# Reading a nanobody interface, substitution by substitution

The starting design is a nanobody (VHH) that sits with its CDR2 and CDR3 loops against a mostly helical face of its target, a TNase-like domain-containing protein from Alphaproteobacteria. Every gain, loss and unchanged result here, like every structure, is a computed estimate rather than a measurement.

Target sequence: MGRGTCVIDGDTIIVEREHIRIANIDAPEIGHPKCDAERRLGLVAKRRLAALMASGEIEISRGDPVNGRKKDRYGRTLATIYVDGIDVGETLVGEELARPWRGRREPWCN

Starting nanobody: EVQLVESGGGLVQPGRSLTLSCAASGFTISINLLTWYRQAPGKQRELVAFILDDFTSIADSVKGRFTISRDNAKNSIYLQMNSLRPEDTALYYCAAVEFLGDSYSDFRDYWGQGTQVTVSS

In silico complex, binder last:
Amino acid sequence: MGRGTCVIDGDTIIVEREHIRIANIDAPEIGHPKCDAERRLGLVAKRRLAALMASGEIEISRGDPVNGRKKDRYGRTLATIYVDGIDVGETLVGEELARPWRGRREPWCN
Amino acid sequence: EVQLVESGGGLVQPGRSLTLSCAASGFTISINLLTWYRQAPGKQRELVAFILDDFTSIADSVKGRFTISRDNAKNSIYLQMNSLRPEDTALYYCAAVEFLGDSYSDFRDYWGQGTQVTVSS
Repeated sequence: MGRGTCVIDGDTIIVEREHIRIANIDAPEIGHPKCDAERRLGLVAKRRLAALMASGEIEISRGDPVNGRKKDRYGRTLATIYVDGIDVGETLVGEELARPWRGRREPWCN
Repeated sequence: EVQLVESGGGLVQPGRSLTLSCAASGFTISINLLTWYRQAPGKQRELVAFILDDFTSIADSVKGRFTISRDNAKNSIYLQMNSLRPEDTALYYCAAVEFLGDSYSDFRDYWGQGTQVTVSS
């Protein structure tokens, strides 16, 4: 990871004091999980995102690519993050550490 | 000093199996991300599988044929490769990411030297 970069969870990072929410994915919760399985998977997703961001050159494309919104309702910047040209959100979805965002939060617990 | 040492490679016929080993020293593999990569001549490096805590991920190209496992007592991870095909021919190597601190902002990479797998009819 670069200077001033922190991974908060599998879909949220901080870059130089900017809170960035990765658009169009949903990762398991660490802070307020619905079950222990969600917390455990959320920790894996967080660590995997950190490793992906560490693996190459980071590019942040701000704005939700679907609807153009710049910030979510909590004031976080919506963005797509690329590492060496590869969309890390799509990587996490393919690894089953995140899901595509479908307008609402889907359960990670049975 | 962290070291990763791969072994178990060789020349095998299609349809056979091999088990690769990656022995780690200088850290506990149960707390780090461990990954198997491969690179064939003329191809880009490819992630094959990783393990982090109790989570494993296998690349689509080898899903159903390869599995990854860990033996904490031996500080090692393994790649079980079944139903080998000529296209699995590659240099296989393991890598580790060691996270420093609670925020996962700092990390170190470690790479093994690799072990050659050749699948030839």

Numbering is sequential along each chain and follows no antibody scheme. In the binder's CDR2, F50 rests on target R48 and E95, L52 on V44 and R47, and F55 on L41, V44 and L97, while D53 forms a salt bridge with R47. In CDR3, F99 lies against target R47, Y104 against K46 and R47, and F107 against A54.

Each design makes one substitution in the nanobody and is compared with the current lead, the best design so far. Initially that is the starting design.

## CDR2 and CDR3 along the target helix

The F107Y design ranks about level with the current lead and is not carried forward. Both rings lie against target A54. Tyrosine adds only a hydroxyl, which appears to find no useful partner.

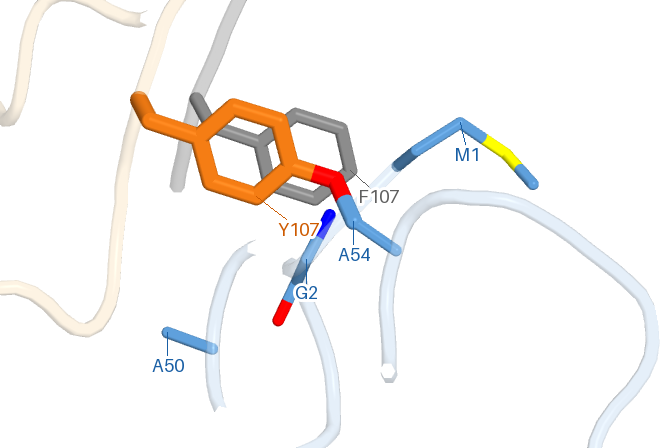
F107Y is shown with the old side chain in gray, the new one in orange, and target M1, G2, A50 and A54 in blue. In every panel, a dashed line is a polar contact in that particular model; some don't hold up in repeat predictions, and the text doesn't count them.

L52Y is predicted to be very harmful. The leucine sits against target V44 and R47, whereas the tyrosine variant cannot be placed on the target with confidence. A long, rigid ring may not fit where a compact, branched side chain does.

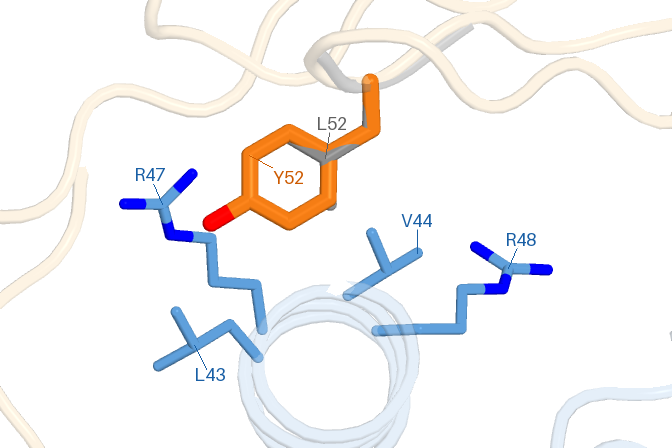
L52Y is laid onto the earlier design's pose, beside target V44, R47 and R48.

With F99W, the nanobody ranks lower. The phenylalanine leans on target R47, a reasonable pairing because arginine offers a ring both a hydrocarbon stem and a flat, charged tip. Tryptophan could do the same in principle, but it yields no reliable pose, perhaps because of its size.

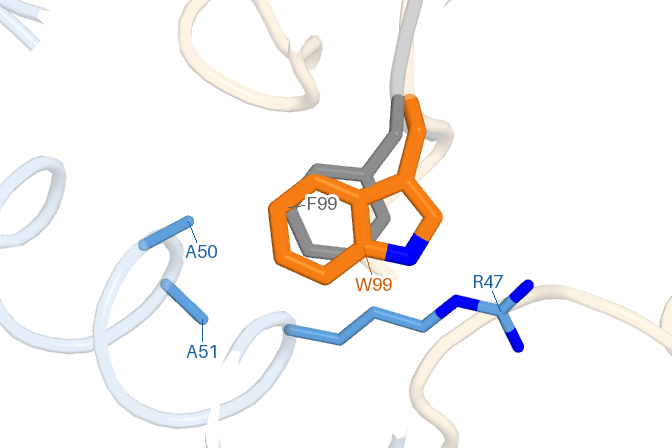
F99W is overlaid on the earlier pose, near target R47, A50 and A51.

L52F makes the design much less likely to bind, by the model. Leucine's contacts with target V44 and R47 give way to an uncertain placement. Since phenylalanine has no hydroxyl, the ring itself is the likelier problem in both aromatic variants.

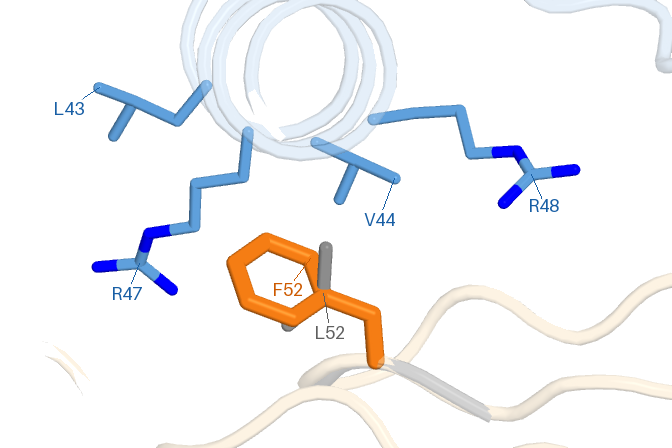
L52F appears on the earlier pose with target L43, V44, R47 and R48.

## CDR3 beside the target's N-terminus

S105N ranks far lower than the current lead. The serine only grazes target M1, T5 and C6, yet with asparagine the complex has no dependable pose. Such light contacts do not explain so large a drop.

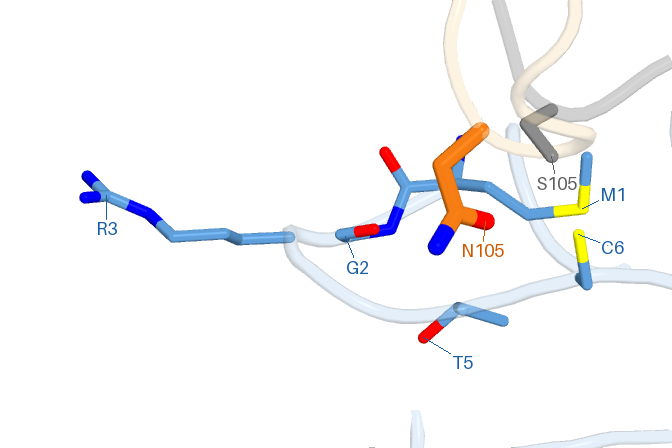
S105N is laid onto the earlier pose, next to target M1, T5 and C6.

S105F is predicted to diminish binding. It puts a large hydrophobic ring where serine brushed the target's N-terminal segment, and no trustworthy arrangement results. With both a polar and a nonpolar replacement ranking lower, the loop may need a small residue here.

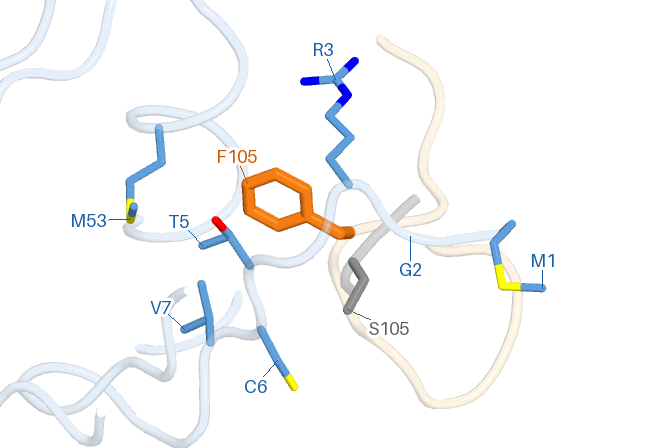
S105F is shown among target residues including M1, T5, C6, V7 and M53.

## Around target V44 and A51

The model rates F55V as very harmful. The phenylalanine covers a hydrophobic patch made of target L41, V44 and L97, while the valine design has no convincing position on the target. Valine is also hydrophobic, but is probably too short to span the patch.

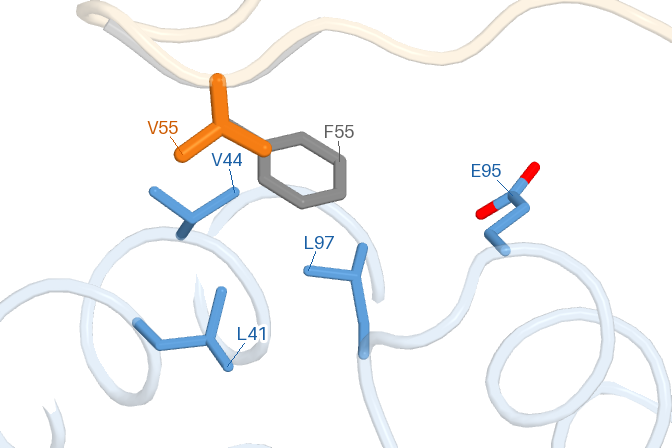
F55V is overlaid on the earlier pose, facing target L41, V44, E95 and L97.

L33E, in CDR1, ranks far lower. The leucine makes only glancing contact with target R48 and A51. Glutamate might seem a natural partner for that arginine, but no reliable pose emerges to support a salt bridge. The cost of partly burying a charge may outweigh any attraction.

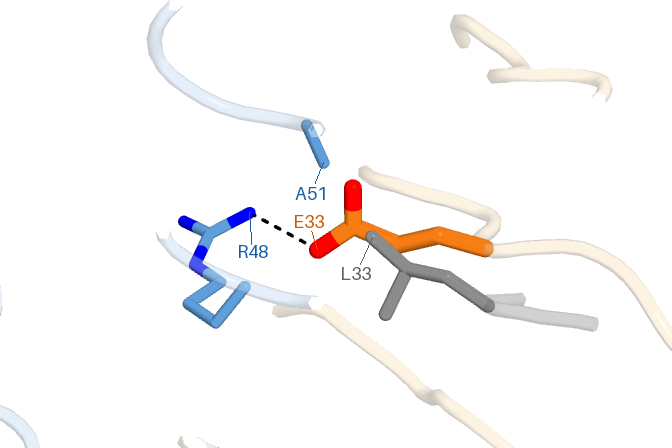
L33E is shown near target R48 and A51.

Predicted binding falls sharply with F55S. The ring's contacts with target L41, V44 and L97 are replaced by no well-defined interface. Small, polar serine has little surface to offer these nonpolar residues, which fits the reading that this position needs a broad side chain.

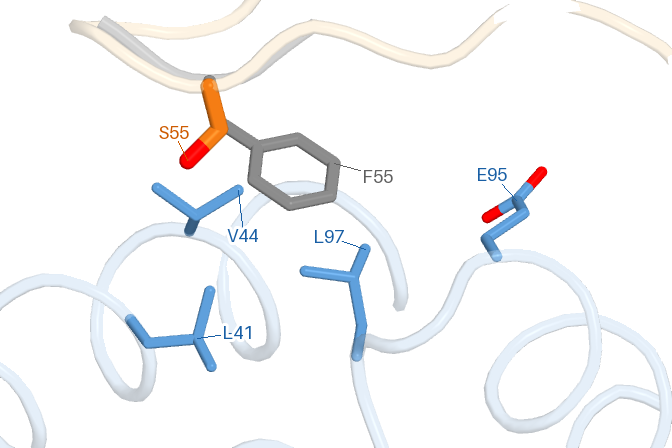
F55S appears on the earlier pose with target L41, V44, E95 and L97.

The V97F design is much less likely to bind, according to the model. The valine, at the base of CDR3, just reaches target A51, and phenylalanine leaves the placement unresolved. A light contact need not mean spare room, and the ring may crowd the helix or its own loop.

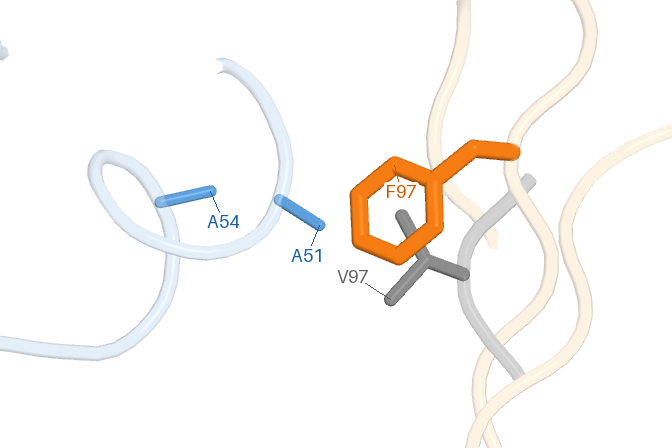
V97F is shown opposite target A51 and A54.

## CDR1 and CDR3 at target R47

I31G is predicted to boost binding, and this design becomes the current lead. The isoleucine has no consistent contact with the target, whereas the glycine's backbone forms a hydrogen bond to target R47. Removing the side chain plausibly gives CDR1 the room or flexibility to present its backbone to the arginine.

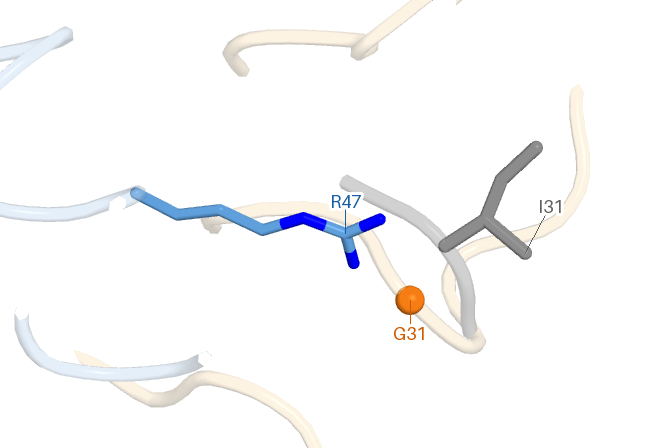
I31G is shown beside target R47.

F99W, now made alongside G31, ranks far lower than the current lead. Once again, phenylalanine's packing on target R47 is exchanged for an uncertain pose. A loss in both backgrounds suggests that the larger ring itself fits poorly.

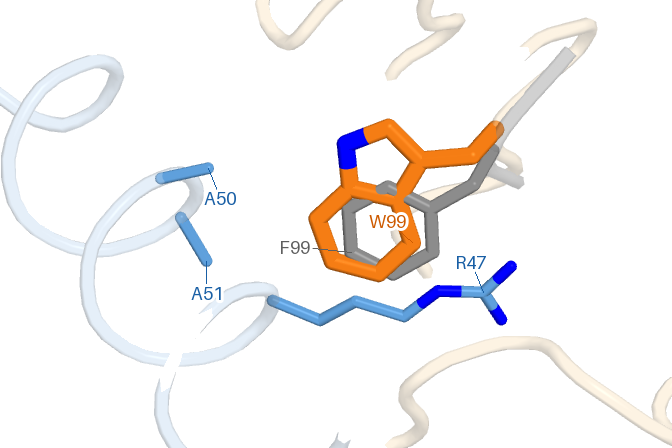
F99W is shown with target R47, A50 and A51.

## The target's T5 strand, helix and L97 patch

Y104I ranks far higher and joins G31 in the current lead. In the I31G design, the tyrosine no longer rests on target K46 and R47 and only skims V7 and A50. Isoleucine nestles against target T5, A50, M53 and A54, and its backbone hydrogen-bonds to that of T5. Binder F99 also gains contact with target A51. A compact, β-branched residue probably suits this site both by filling the space between strand and helix and by favoring the extended backbone needed to pair with a strand.

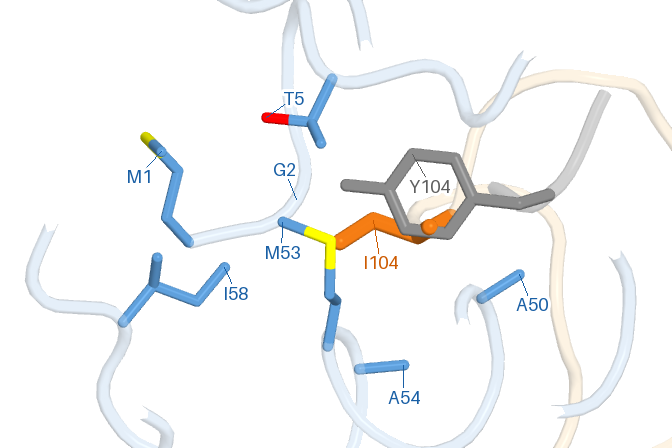
Y104I is shown among target residues including T5, A50, M53 and A54.

F55H is predicted to be harmless but no real help, so the current lead keeps F55. Histidine retains the contacts with target L41, V44 and L97, adds one with E96, and hydrogen-bonds to the backbone of E95. However, the pose shifts: binder I104 loses target A54, and binder F107 loses target A50. The local gains and distant losses may cancel.

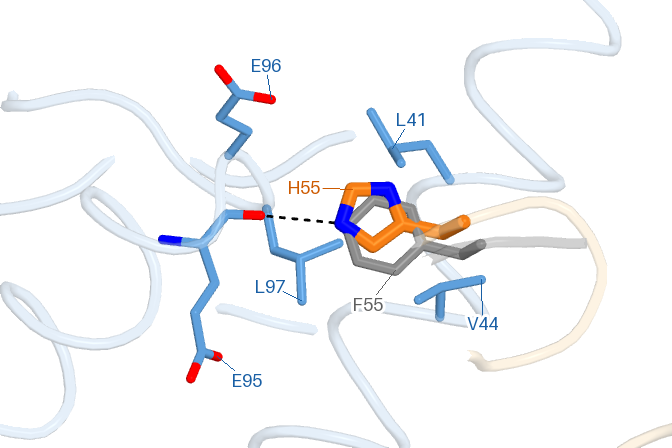
F55H is shown with target L41, V44, E95, E96 and L97.

L52E greatly diminishes predicted binding. In the current lead the leucine lies against target R47, and with glutamate no credible pose is found, despite the opposite charges. Taken with the aromatic variants, this suggests a need for a nonpolar side chain of moderate size.

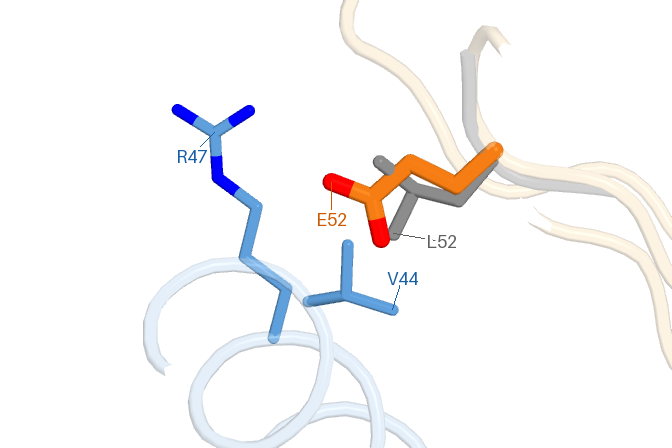
L52E is laid onto the earlier pose, beside target V44 and R47.

The I104S design ranks far lower. Isoleucine's backbone bond to target T5 and its packing on T5, A50, M53 and A54 disappear, leaving serine in faint contact with V7 and A50. Binder S105 picks up target M1, but binder F99 and F107 lose target A51 and A50, respectively. Serine has the same backbone atoms, so the hydrogen bond seems to depend on a side chain that anchors the loop.

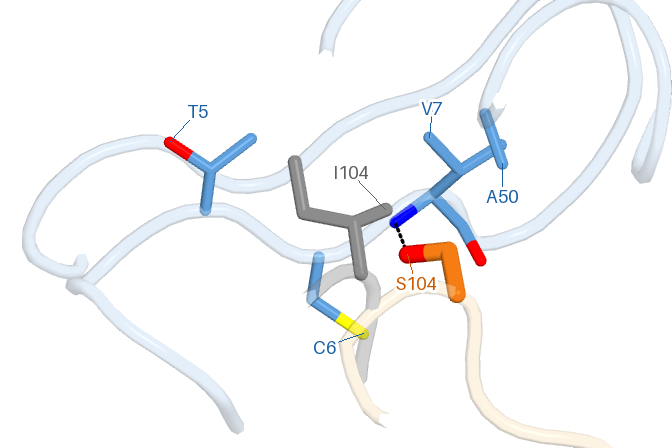
I104S is shown near target T5, C6, V7 and A50, with the old binder laid onto the new pose.

F107I is predicted to be helpful and is carried into the current lead. Isoleucine touches target A50 and A54, just as phenylalanine does. The differences lie elsewhere: binder D102 gains a backbone-to-backbone hydrogen bond with target V7 and a salt bridge with K46, while binder I104 gives up target A54. The smaller side chain may let CDR3 settle along the strand.

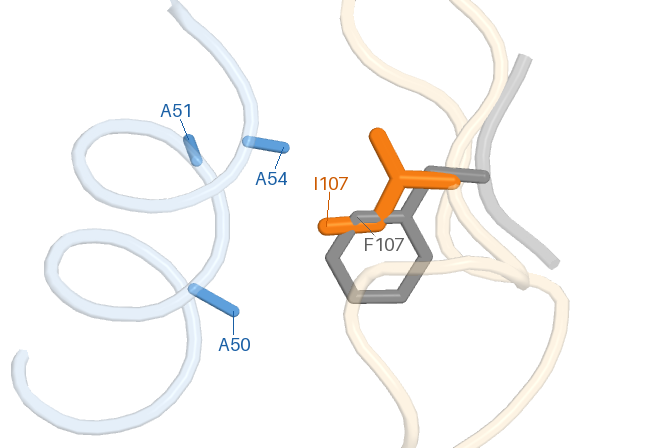
F107I is shown against target A50, A51 and A54.

F55Y leaves the ranking essentially unchanged and is not kept. Tyrosine covers target L41, V44 and L97 as phenylalanine does, and adds a hydrogen bond to the backbone of E95. That bond may only repay the cost of taking the hydroxyl out of water. Across the variants at this position, an aromatic ring appears to be what matters.

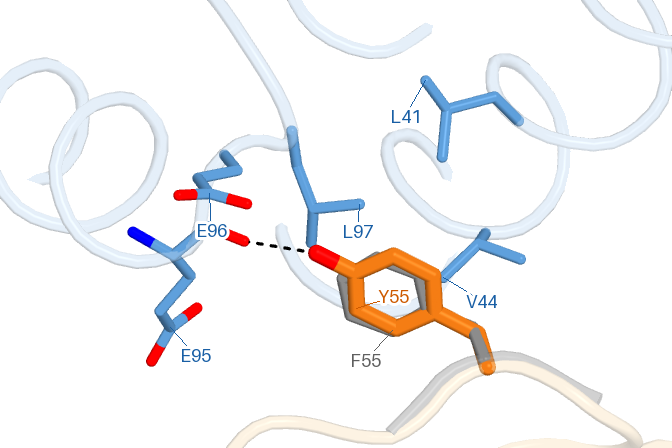
F55Y is shown with target L41, V44, E95, E96 and L97.

## The whole interface

The best design overall carries I31G, Y104I and F107I. It ranks far higher than the starting design, and its interface is predicted with confidence.

Final nanobody: EVQLVESGGGLVQPGRSLTLSCAASGFTISGNLLTWYRQAPGKQRELVAFILDDFTSIADSVKGRFTISRDNAKNSIYLQMNSLRPEDTALYYCAAVEFLGDSISDIRDYWGQGTQVTVSS

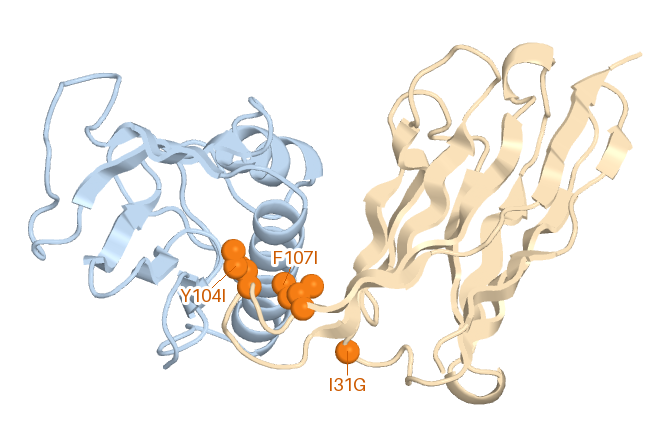
The final complex is shown with the target in pale blue, the binder in pale orange, and the side chains that differ from the start as orange spheres.

Against this target, the predictions favor a binder that lays nonpolar side chains along the helix and runs CDR3 beside the nearby strand. In CDR3, that means isoleucine at 104, against target T5 and M53, and at 107, against target A50 and A54. Binder D102, S103 and I104 supply hydrogen bonds to the strand's backbone at T5 and V7, and D102 also pairs with target K46. Binder V97 and F99 cover target A51, with F99 reaching R47 as well.

In the other loops, the predictions favor glycine at 31, whose backbone meets target R47, and leucine at 52, against target V44 and R47. Position 55 calls for an aromatic ring over target L41, V44 and L97, with phenylalanine, histidine and tyrosine serving about equally. Binder F50 rests on target R48 and E95 in both the starting and final designs, though no substitution tests it.

The predictions argue against bulkier replacements at binder positions 52, 97, 99 and 105, small side chains at 55 and 104, and glutamate at 33 or 52, even with a target arginine close by. What they favor is a side chain sized to its site that lets the loop's backbone reach the target.